# A minibinder against shikimate kinase

The target is shikimate kinase from Alphaproteobacteria: MTQGRNSPPSAAQAGENASGDAPFAPAPPMPDAAGLAKLGEMIDRPVVLVGLMGVGKSTIGRRLAQSLGTPFVDADDAVVEAAQMSIPEIFERFGEAYFRDGERRVIARLIEDSQNRPYIIATGGGAFADDETRALILDKAYAIWLDSDLDTLVERVSRKSNRPLLKGKDARSVLADLMAKRGPAYAEAPIRVVSDGGPQTNSVARILAALEEHLT

The starting design is a 70-residue minibinder: DDDDEDAEALRTLRALLERFPEKELNGEDGPERREAFQEAIARLLQKYKLSKKARDEVARVAFWKLFPDR

A model of the two together, with the target as the first chain:
């Protein structure tokens, strides 16, 4: 960012007290009910949230759908329901390649079933890294990359323990590697929204503003 | 005993696959038909005390029926 290391000792510098807050752009206000309704009418295809594990795709996606009055689905949940087994079990019994193939097919079906209407889809962290899945999402949906810094991601994934890619491994190391490997794919999404360490409603407000800008 | 339940479950699965032909699962009422199929599979897995092998086979076959290669 800018060269602010020599900032004068002011109230703004008091924020250096290890708070970790560094948003340079505050979240926009939430639209009112009329604005939300108008935006919902402008959305003519599914909205697909992509990004690394821990960024909050499902929580943010559910809140976004509530704000717009639209359906919501987590693609990982759809895989679990269809497979009748948890994702860690799928990885253990059938391997990652099998899971990715099923994930691709499930996402393709969710997009096919939600054409011509607003429908919020949260995806697993590896879904957009798949070339076929990414191409389909870019062609048939509004892709939104939810981006977070590494510290935020590490803290959030530490609260959940059933992530196969983290099994028996250092979360920071795994997430840093995935960030480097998958970042170029996520960057292909036409809309990028920062998911910082603040309230998830900030991310929802940023998504709504970004969607409005994209559609107008 | 497990073999008996496994055989019954696989027979039920086979009947379900015939009741839900692929063109209905992918046709105009596809989402509703797929939901009904998923519910039937869930009931099958709850009803029978399956070996791990049979449970995995039921789940795998049902999944690929819902999401065939395209």
């Amino acid at each position: 960012m800018t060269q602010g290391r020599n900032s004068p000792p002011s109230a703004a510098q008091a924020g250096e007290n290890a708070s970790g807050d560094a948003p340079f752009a505050p979240a926009p206000p939430m639209p009112d009910a009329a604005g939300l309704a108008k935006l919902g009418e402008m959305i003519d295809r599914p909205v697909v949230l992509v990004g690394l594990m821990g960024v909050g795709k499902s929580t943010i996606g559910r809140r976004l759908a509530q704000s717009l009055g639209t359906p919501f689905v987590d693609a990982d949940d759809a895989v679990v329901e269809a497979a009748q087994m948890s994702i860690p079990e799928i990885f253990e019994r059938f391997g990652e390649a099998y899971f990715r193939d099923g994930e691709r097919r499930v996402i393709a079906r969710l997009i096919e079933d939600s054409q011509n209407r607003p429908y919020i889809i949260a995806t697993g962290g590896g879904a957009f890294a798949d070339d076929e899945t990414r191409a389909l999402i870019l062609d048939k949906a509004y892709a939104i990359w939810l981006d977070s810094d590494l510290d935020t991601l590490v803290e959030r994934v530490s609260r959940k323990s059933n992530r196969p890619l983290l099994k028996g491994k250092d979360a920071r190391s795994v997430l840093a590697d995935l960030m480097a490997k998958r970042g170029p794919a996520y960057a292909e999404a036409p809309i990028r929204v920062v998911s910082d360490g603040g309230p998830q409603t900030n991310s929802v407000a940023r998504i709504l503003a970004a969607l409005e800008e994209h559609l107008t | 005993d497990d073999d008996d339940e496994d055989a019954e479950a696989l027979r039920t699965l086979r009947a379900l696959l015939e009741r839900f032909p692929e063109k209905e699962l992918n046709g105009e009422d596809g989402p509703e038909r797929r939901e009904a199929f998923q519910e039937a599979i869930a009931r099958l897995l709850q009803k029978y005390k399956l070996s791990k092998k049979a449970r995995d086979e039921v789940a795998r076959v049902a999944f690929w029926k819902l999401f065939p290669d395209r």

The site is largely helical. It offers a nonpolar surface around A82, A83, G102 and V106, bordered by R105 and R109 and, in another direction, by Q84, M85, R93 and F94. The binder meets it mainly through helix 3 and the tail that follows, with help from helix 2. Below, residues numbered up to 70 are the binder's, and higher numbers are the target's.

All structures and binding outcomes here are computed, not measured.

## L45->V and F67->Y

Benchmarked against the starting design, the mutant with L45->V and F67->Y ranks higher for predicted binding. In the tail, Y67 keeps the phenylalanine's packing against A82, R105, V106 and R109 and its backbone hydrogen bond to R105, adding a hydroxyl that may suit the polar surroundings. The shorter V45 in helix 2 nearly leaves Q84, while binder R55 gains a hydrogen bond to that residue's backbone. Neither change can be credited alone, and both enter the working design.

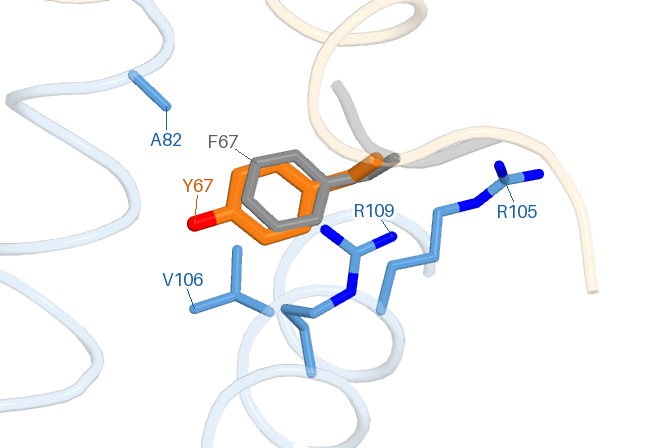
F67->Y beside A82, R105, V106 and R109, with the old side chain gray, the new one orange and target residues blue. Dashes in these pictures mark polar contacts in a single prediction; a bond that most other predictions lack is treated as absent in the text.

## R55->H, D56->A and D69->E

With R55->H, D56->A and D69->E, the binder is expected to bind more avidly than the working design. In helix 3, H55 keeps the hydrogen bond to the Q84 backbone and adds packing on M85, which binder A59 now also reaches. A56 gives up a salt bridge to R93 but stays against F94, and E69 only grazes R105. Better nonpolar packing may outweigh the lost charge pair. All three are kept.

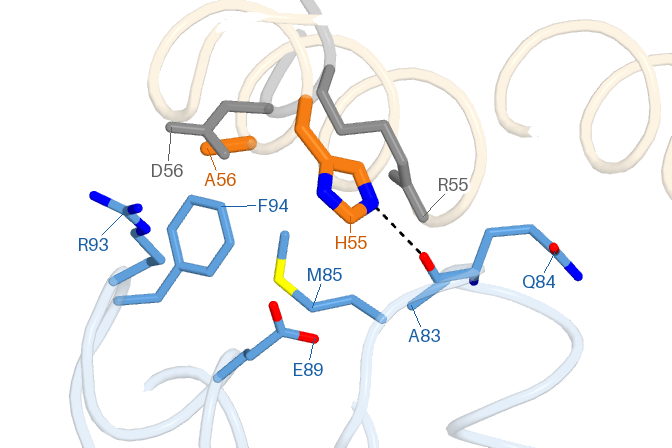
R55->H and D56->A with Q84, M85, R93 and F94.

## R60->F, L66->F and Y67->W

Combining R60->F, L66->F and Y67->W is predicted to make the binder far inferior to the working design. No reliable complex emerges. R60 lay against F94 and Y98, L66 against A82, and Y67 between A82 and the arginines, so bulkier rings may crowd an already fitted surface.

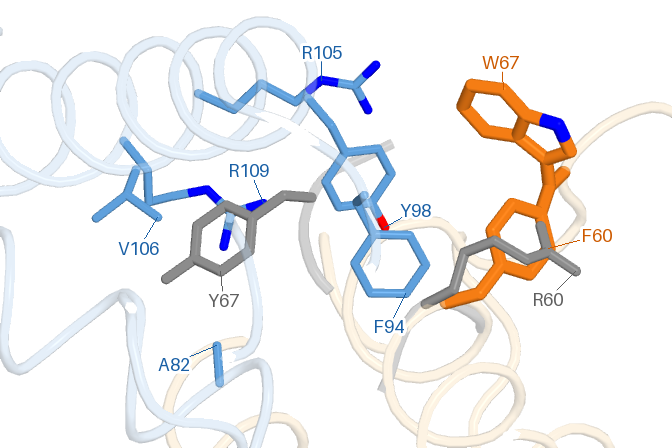
Y67->W and R60->F, laid onto the earlier pose, with A82, F94, Y98, R105 and R109.

## R34->H, A62->N, F63->L and E69->D

The affinity of the R34->H, A62->N, F63->L and E69->D mutant is estimated to be far below the working design's. Its placement is uncertain, leaving only the old contacts to interpret. F63 covered A82, A83, G102 and V106, where small side chains leave room for a flat ring that leucine may imitate poorly. Replacing R34 also removes the salt bridge partner of D113.

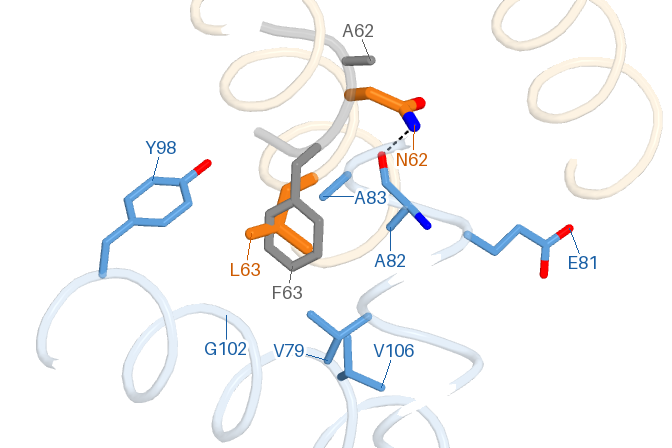
F63->L and A62->N with A82, A83, G102 and V106.

## N26->S and K53->E

Set against the working design, N26->S with K53->E ranks about equally for predicted binding. The loop at 26 loses a glancing contact with R109, and E53 only brushes R93, forming no salt bridge. Both look peripheral, and the working design stands.

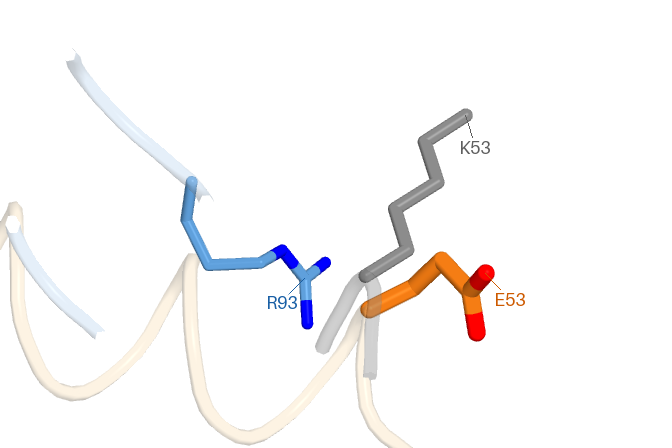
K53->E near R93.

## K52->F and R60->L

The binder with K52->F and R60->L is expected to bind much less avidly than the working design. F52 gains packing and a backbone hydrogen bond with R93, but L60 touches only Y98, whereas arginine also reached F94. Binder R70 moves near the like-charged R109. Those costs may outweigh the new contacts.

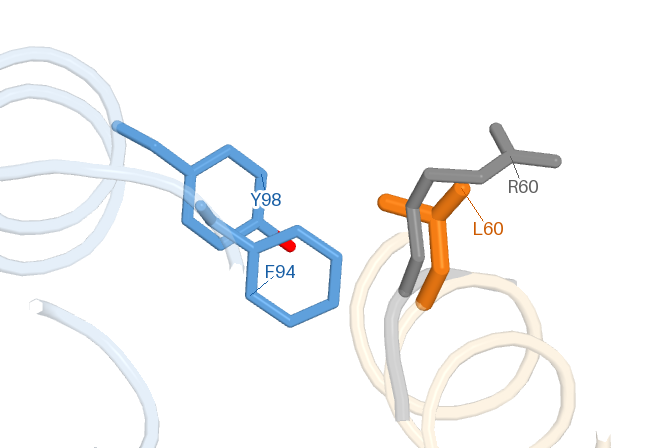
R60->L with F94 and Y98.

## R34->A and A59->L

In the prediction, R34->A with A59->L leaves the binder far inferior to the working design, without a dependable pose. Alanine at 34 cannot pair with D113. The methyl of A59 sat against A83 and M85, where a leucine could prop the helices apart.

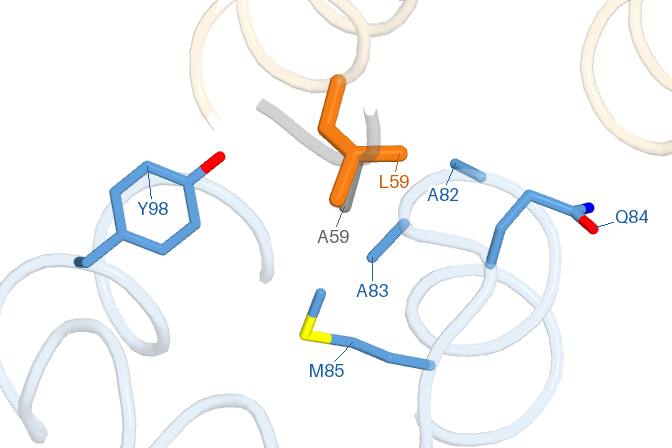
A59->L with A82, A83, Q84 and M85.

## H55->F, A59->S and L66->F

For H55->F, A59->S and L66->F, estimated affinity falls far below that of the working design. The complex cannot be placed with confidence. Phenylalanine cannot make the histidine's hydrogen bond to Q84, serine brings a hydroxyl into the nonpolar contact with A83 and M85, and F66 adds bulk beside A82. Any of these could contribute.

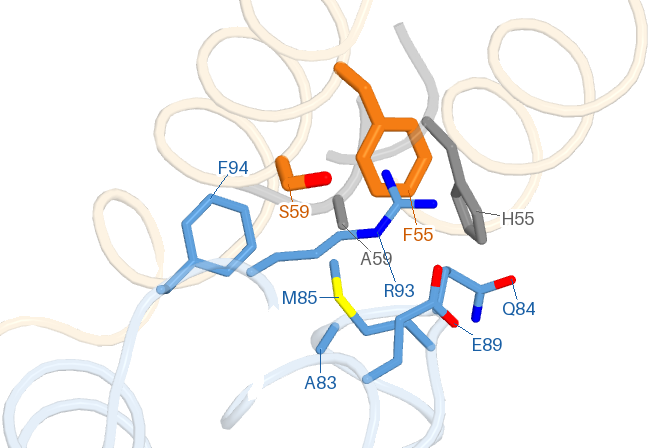
H55->F and A59->S with A83, Q84 and M85.

## Q38->K, F63->K and Y67->V

Compared with the working design, the Q38->K, F63->K and Y67->V mutant ranks far lower for predicted binding. It finds no convincing pose. Q38 only skimmed E81 and A82, so I suspect the loss of both rings over A82 and V106, especially with a charge replacing F63.

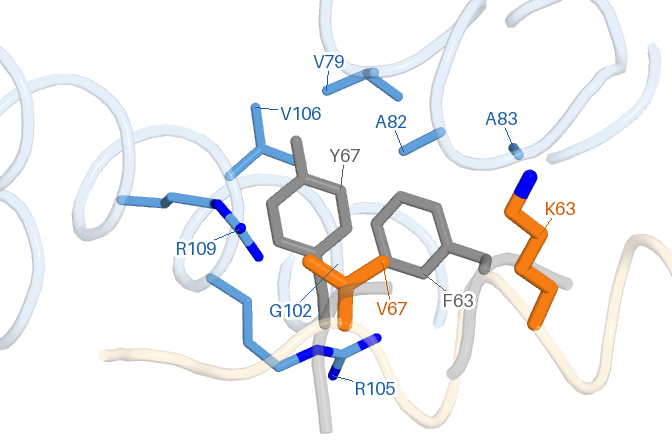
Y67->V and F63->K with A82, G102, R105, V106 and R109.

## N26->S, A42->K and W64->N

With N26->S, A42->K and W64->N, the binder is expected to bind more avidly than the working design. W64 had only marginal contact with Y98 and R105, whereas N64 hydrogen-bonds to R105, a natural partner for an amide oxygen. K42 packs on Q84 as alanine did, and S26 makes no lasting contact. The new bond is a plausible cause, though not isolated. All three carry forward.

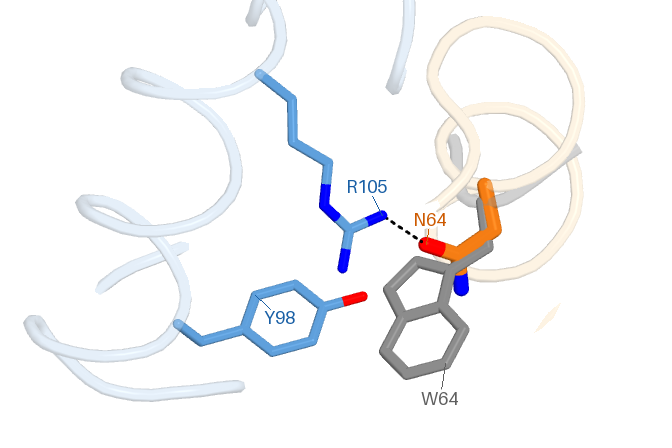
W64->N with Y98 and R105.

## K42->R, Y67->S, E69->Y and R70->M

Together, K42->R, Y67->S, E69->Y and R70->M are predicted to leave the binder far inferior to the working design. No trustworthy arrangement appears. Position 42 touched Q84 and R70 had no stable partner, but serine cannot replace the broad packing of Y67, and tyrosine at 69 removes an acid beside R105.

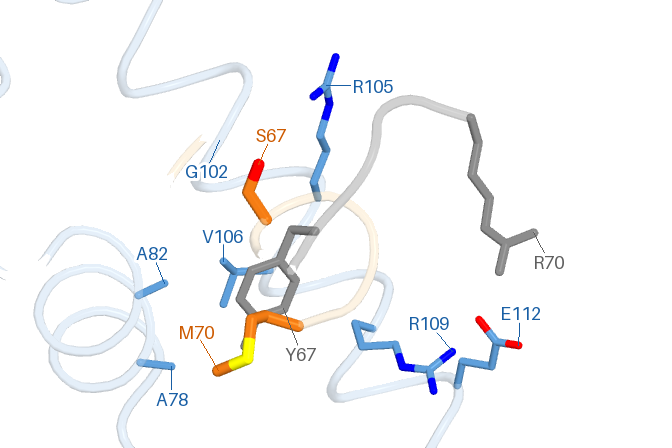
Y67->S and R70->M with A82, R105, V106, R109 and E112.

## H55->G, R60->Q and F63->Y

The H55->G, R60->Q and F63->Y mutant has an estimated affinity far below the working design's, and its pose is unresolved. Glycine removes the side chain that held Q84 and M85 and may loosen helix 3. Glutamine shortens the reach toward F94, and Y63 brings a hydroxyl to a largely nonpolar patch.

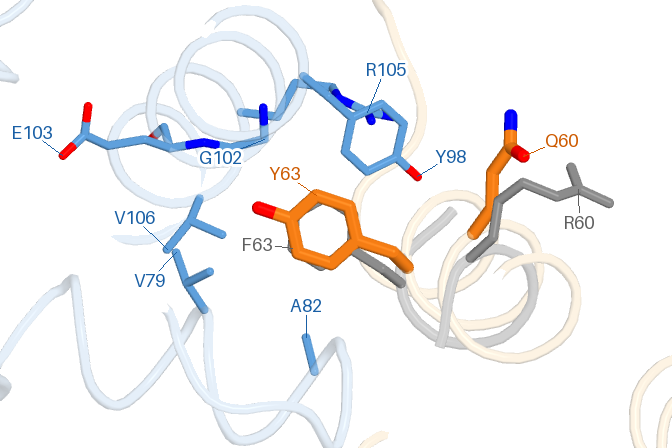
F63->Y and R60->Q with V79, A82, Y98, G102 and V106.

## Q38->L and H55->N

Benchmarked against the working design, Q38->L with H55->N ranks far lower for predicted binding. L38 packs on E81, and binder K42 gains a salt bridge there. But N55 loses the Q84 hydrogen bond and scarcely reaches M85, which A59 also leaves. This suggests that the hold on the Q84 and M85 loop matters more than the added charge pair.

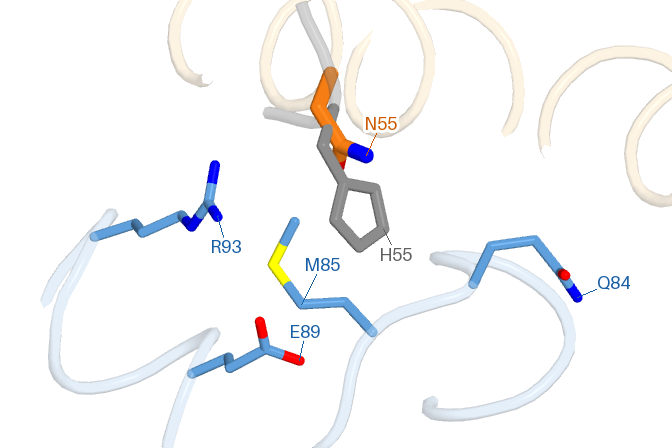
H55->N with Q84, M85, E89 and R93.

## R60->E and L66->G

The binder carrying R60->E and L66->G is expected to bind far less avidly than the working design. It adopts a different pose, with residue 60 leaving F94 to graze R109. G66 loses both the packing on A82 and the backbone hydrogen bond to R109, so two supports of helix 3 go at once.

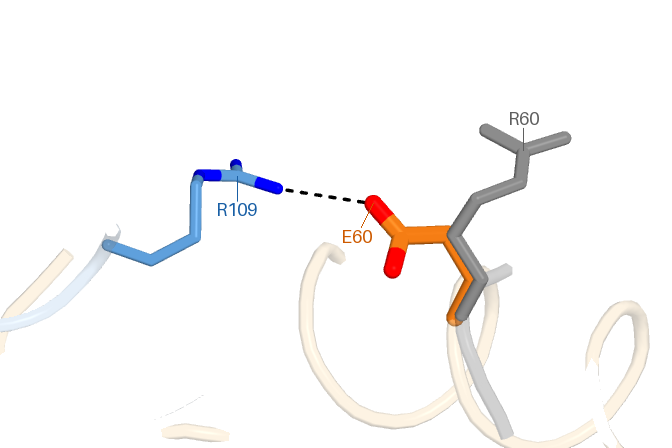
R60->E near R109, with the old binder laid onto the new pose.

## D2->Q, P31->E, Q38->I and A62->S

Introducing D2->Q, P31->E, Q38->I and A62->S is predicted to make the binder superior to the working design. Q2 and E31 stay clear of the target. I38 turns a faint contact into packing on E81, while S62 hydrogen-bonds to the A82 backbone with little added bulk. These gains may offset lost packing by binder R34 and V45, and E69 approaching the like-charged D101. All four are retained.

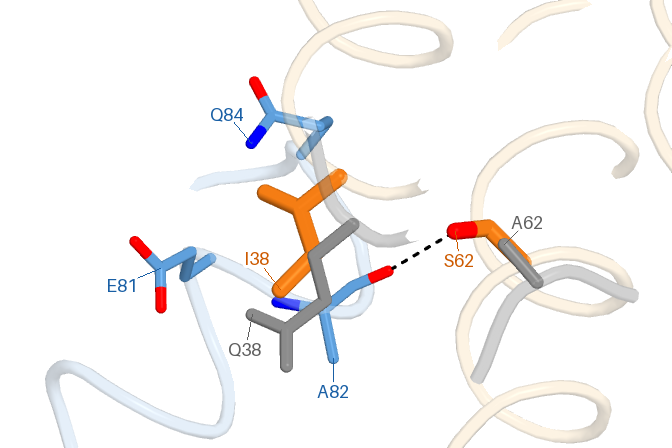
Q38->I and A62->S with E81, A82 and Q84.

## A56->L, F63->Y and Y67->W

With A56->L, F63->Y and Y67->W, estimated affinity is far lower than for the working design. L56 adds contact with Y98, but Y63 shifts toward Y98 and off V79, R105 and V106. W67 trades A82 for A78 and loses the backbone hydrogen bond to R105. The larger rings appear to sit less well.

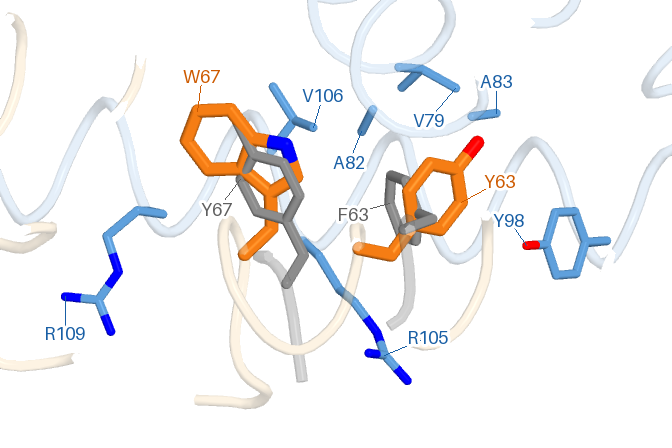
F63->Y and Y67->W with V79, A82, Y98, R105, V106 and R109.

## I41->M, A59->G and F63->W

Relative to the working design, the I41->M, A59->G and F63->W mutant ranks far lower for predicted binding. M41 preserves contact with Q84, but G59 barely reaches A83 and M85. W63 extends to I90 and Y98 and gains a backbone hydrogen bond with A82, yet leaves R105 and V106. Binder R60 also loses F94, suggesting a poorer fit along helix 3.

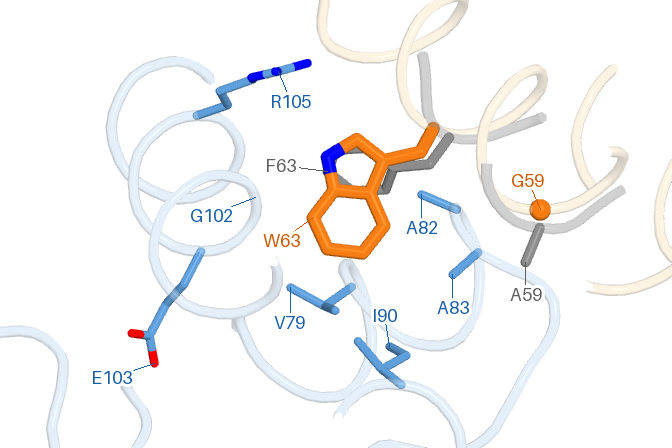
F63->W and A59->G with V79, A82, A83, I90 and R105.

## K53->E and K65->R

The binder with K53->E and K65->R is expected to bind about as avidly as the working design. Residue 53 skims R93 with either charge, and residue 65 stays off the target. Binder K52 loses a backbone hydrogen bond to R93 at no apparent cost. Neither change is kept.

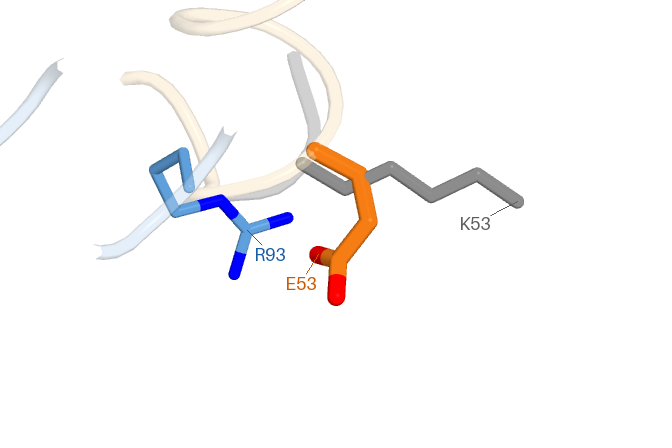
K53->E beside R93.

## The final design

The best design is the working design as it stood after D2->Q, P31->E, Q38->I and A62->S. Its predicted binding is far better than the starting design's, and its modelled interface is confident.

Its sequence is: DQDDEDAEALRTLRALLERFPEKELSGEDGEERREAFIEAIKRLVQKYKLSKKAHAEVARVSFNKLYPER

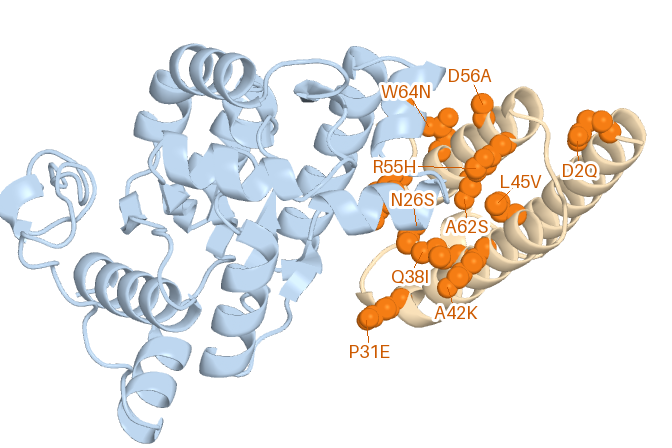
The final complex, with the target pale blue, the binder pale orange and side chains that differ from the start as orange spheres.

## What the target wants

The predictions favor phenylalanine at binder position 63, covering V79, A82, A83, G102 and V106, and tyrosine or phenylalanine at 67, against R105 and R109. Around these, they favor alanine at 59 against A83 and M85, leucine at 66 against A82, and arginine at 60 reaching F94. Histidine at 55 both packs on M85 and bonds to the Q84 backbone. Small polar side chains suit 62 and 64, serine for the A82 backbone and asparagine for R105, with isoleucine at 38 against E81 and glutamate at 69 pairing with R105.

Because changes came in groups, these preferences are inferences. The predictions argue against enlarging or removing the rings at 63 and 67, resizing 59 or 66, and giving up H55 or R60, even in exchange for new contacts elsewhere.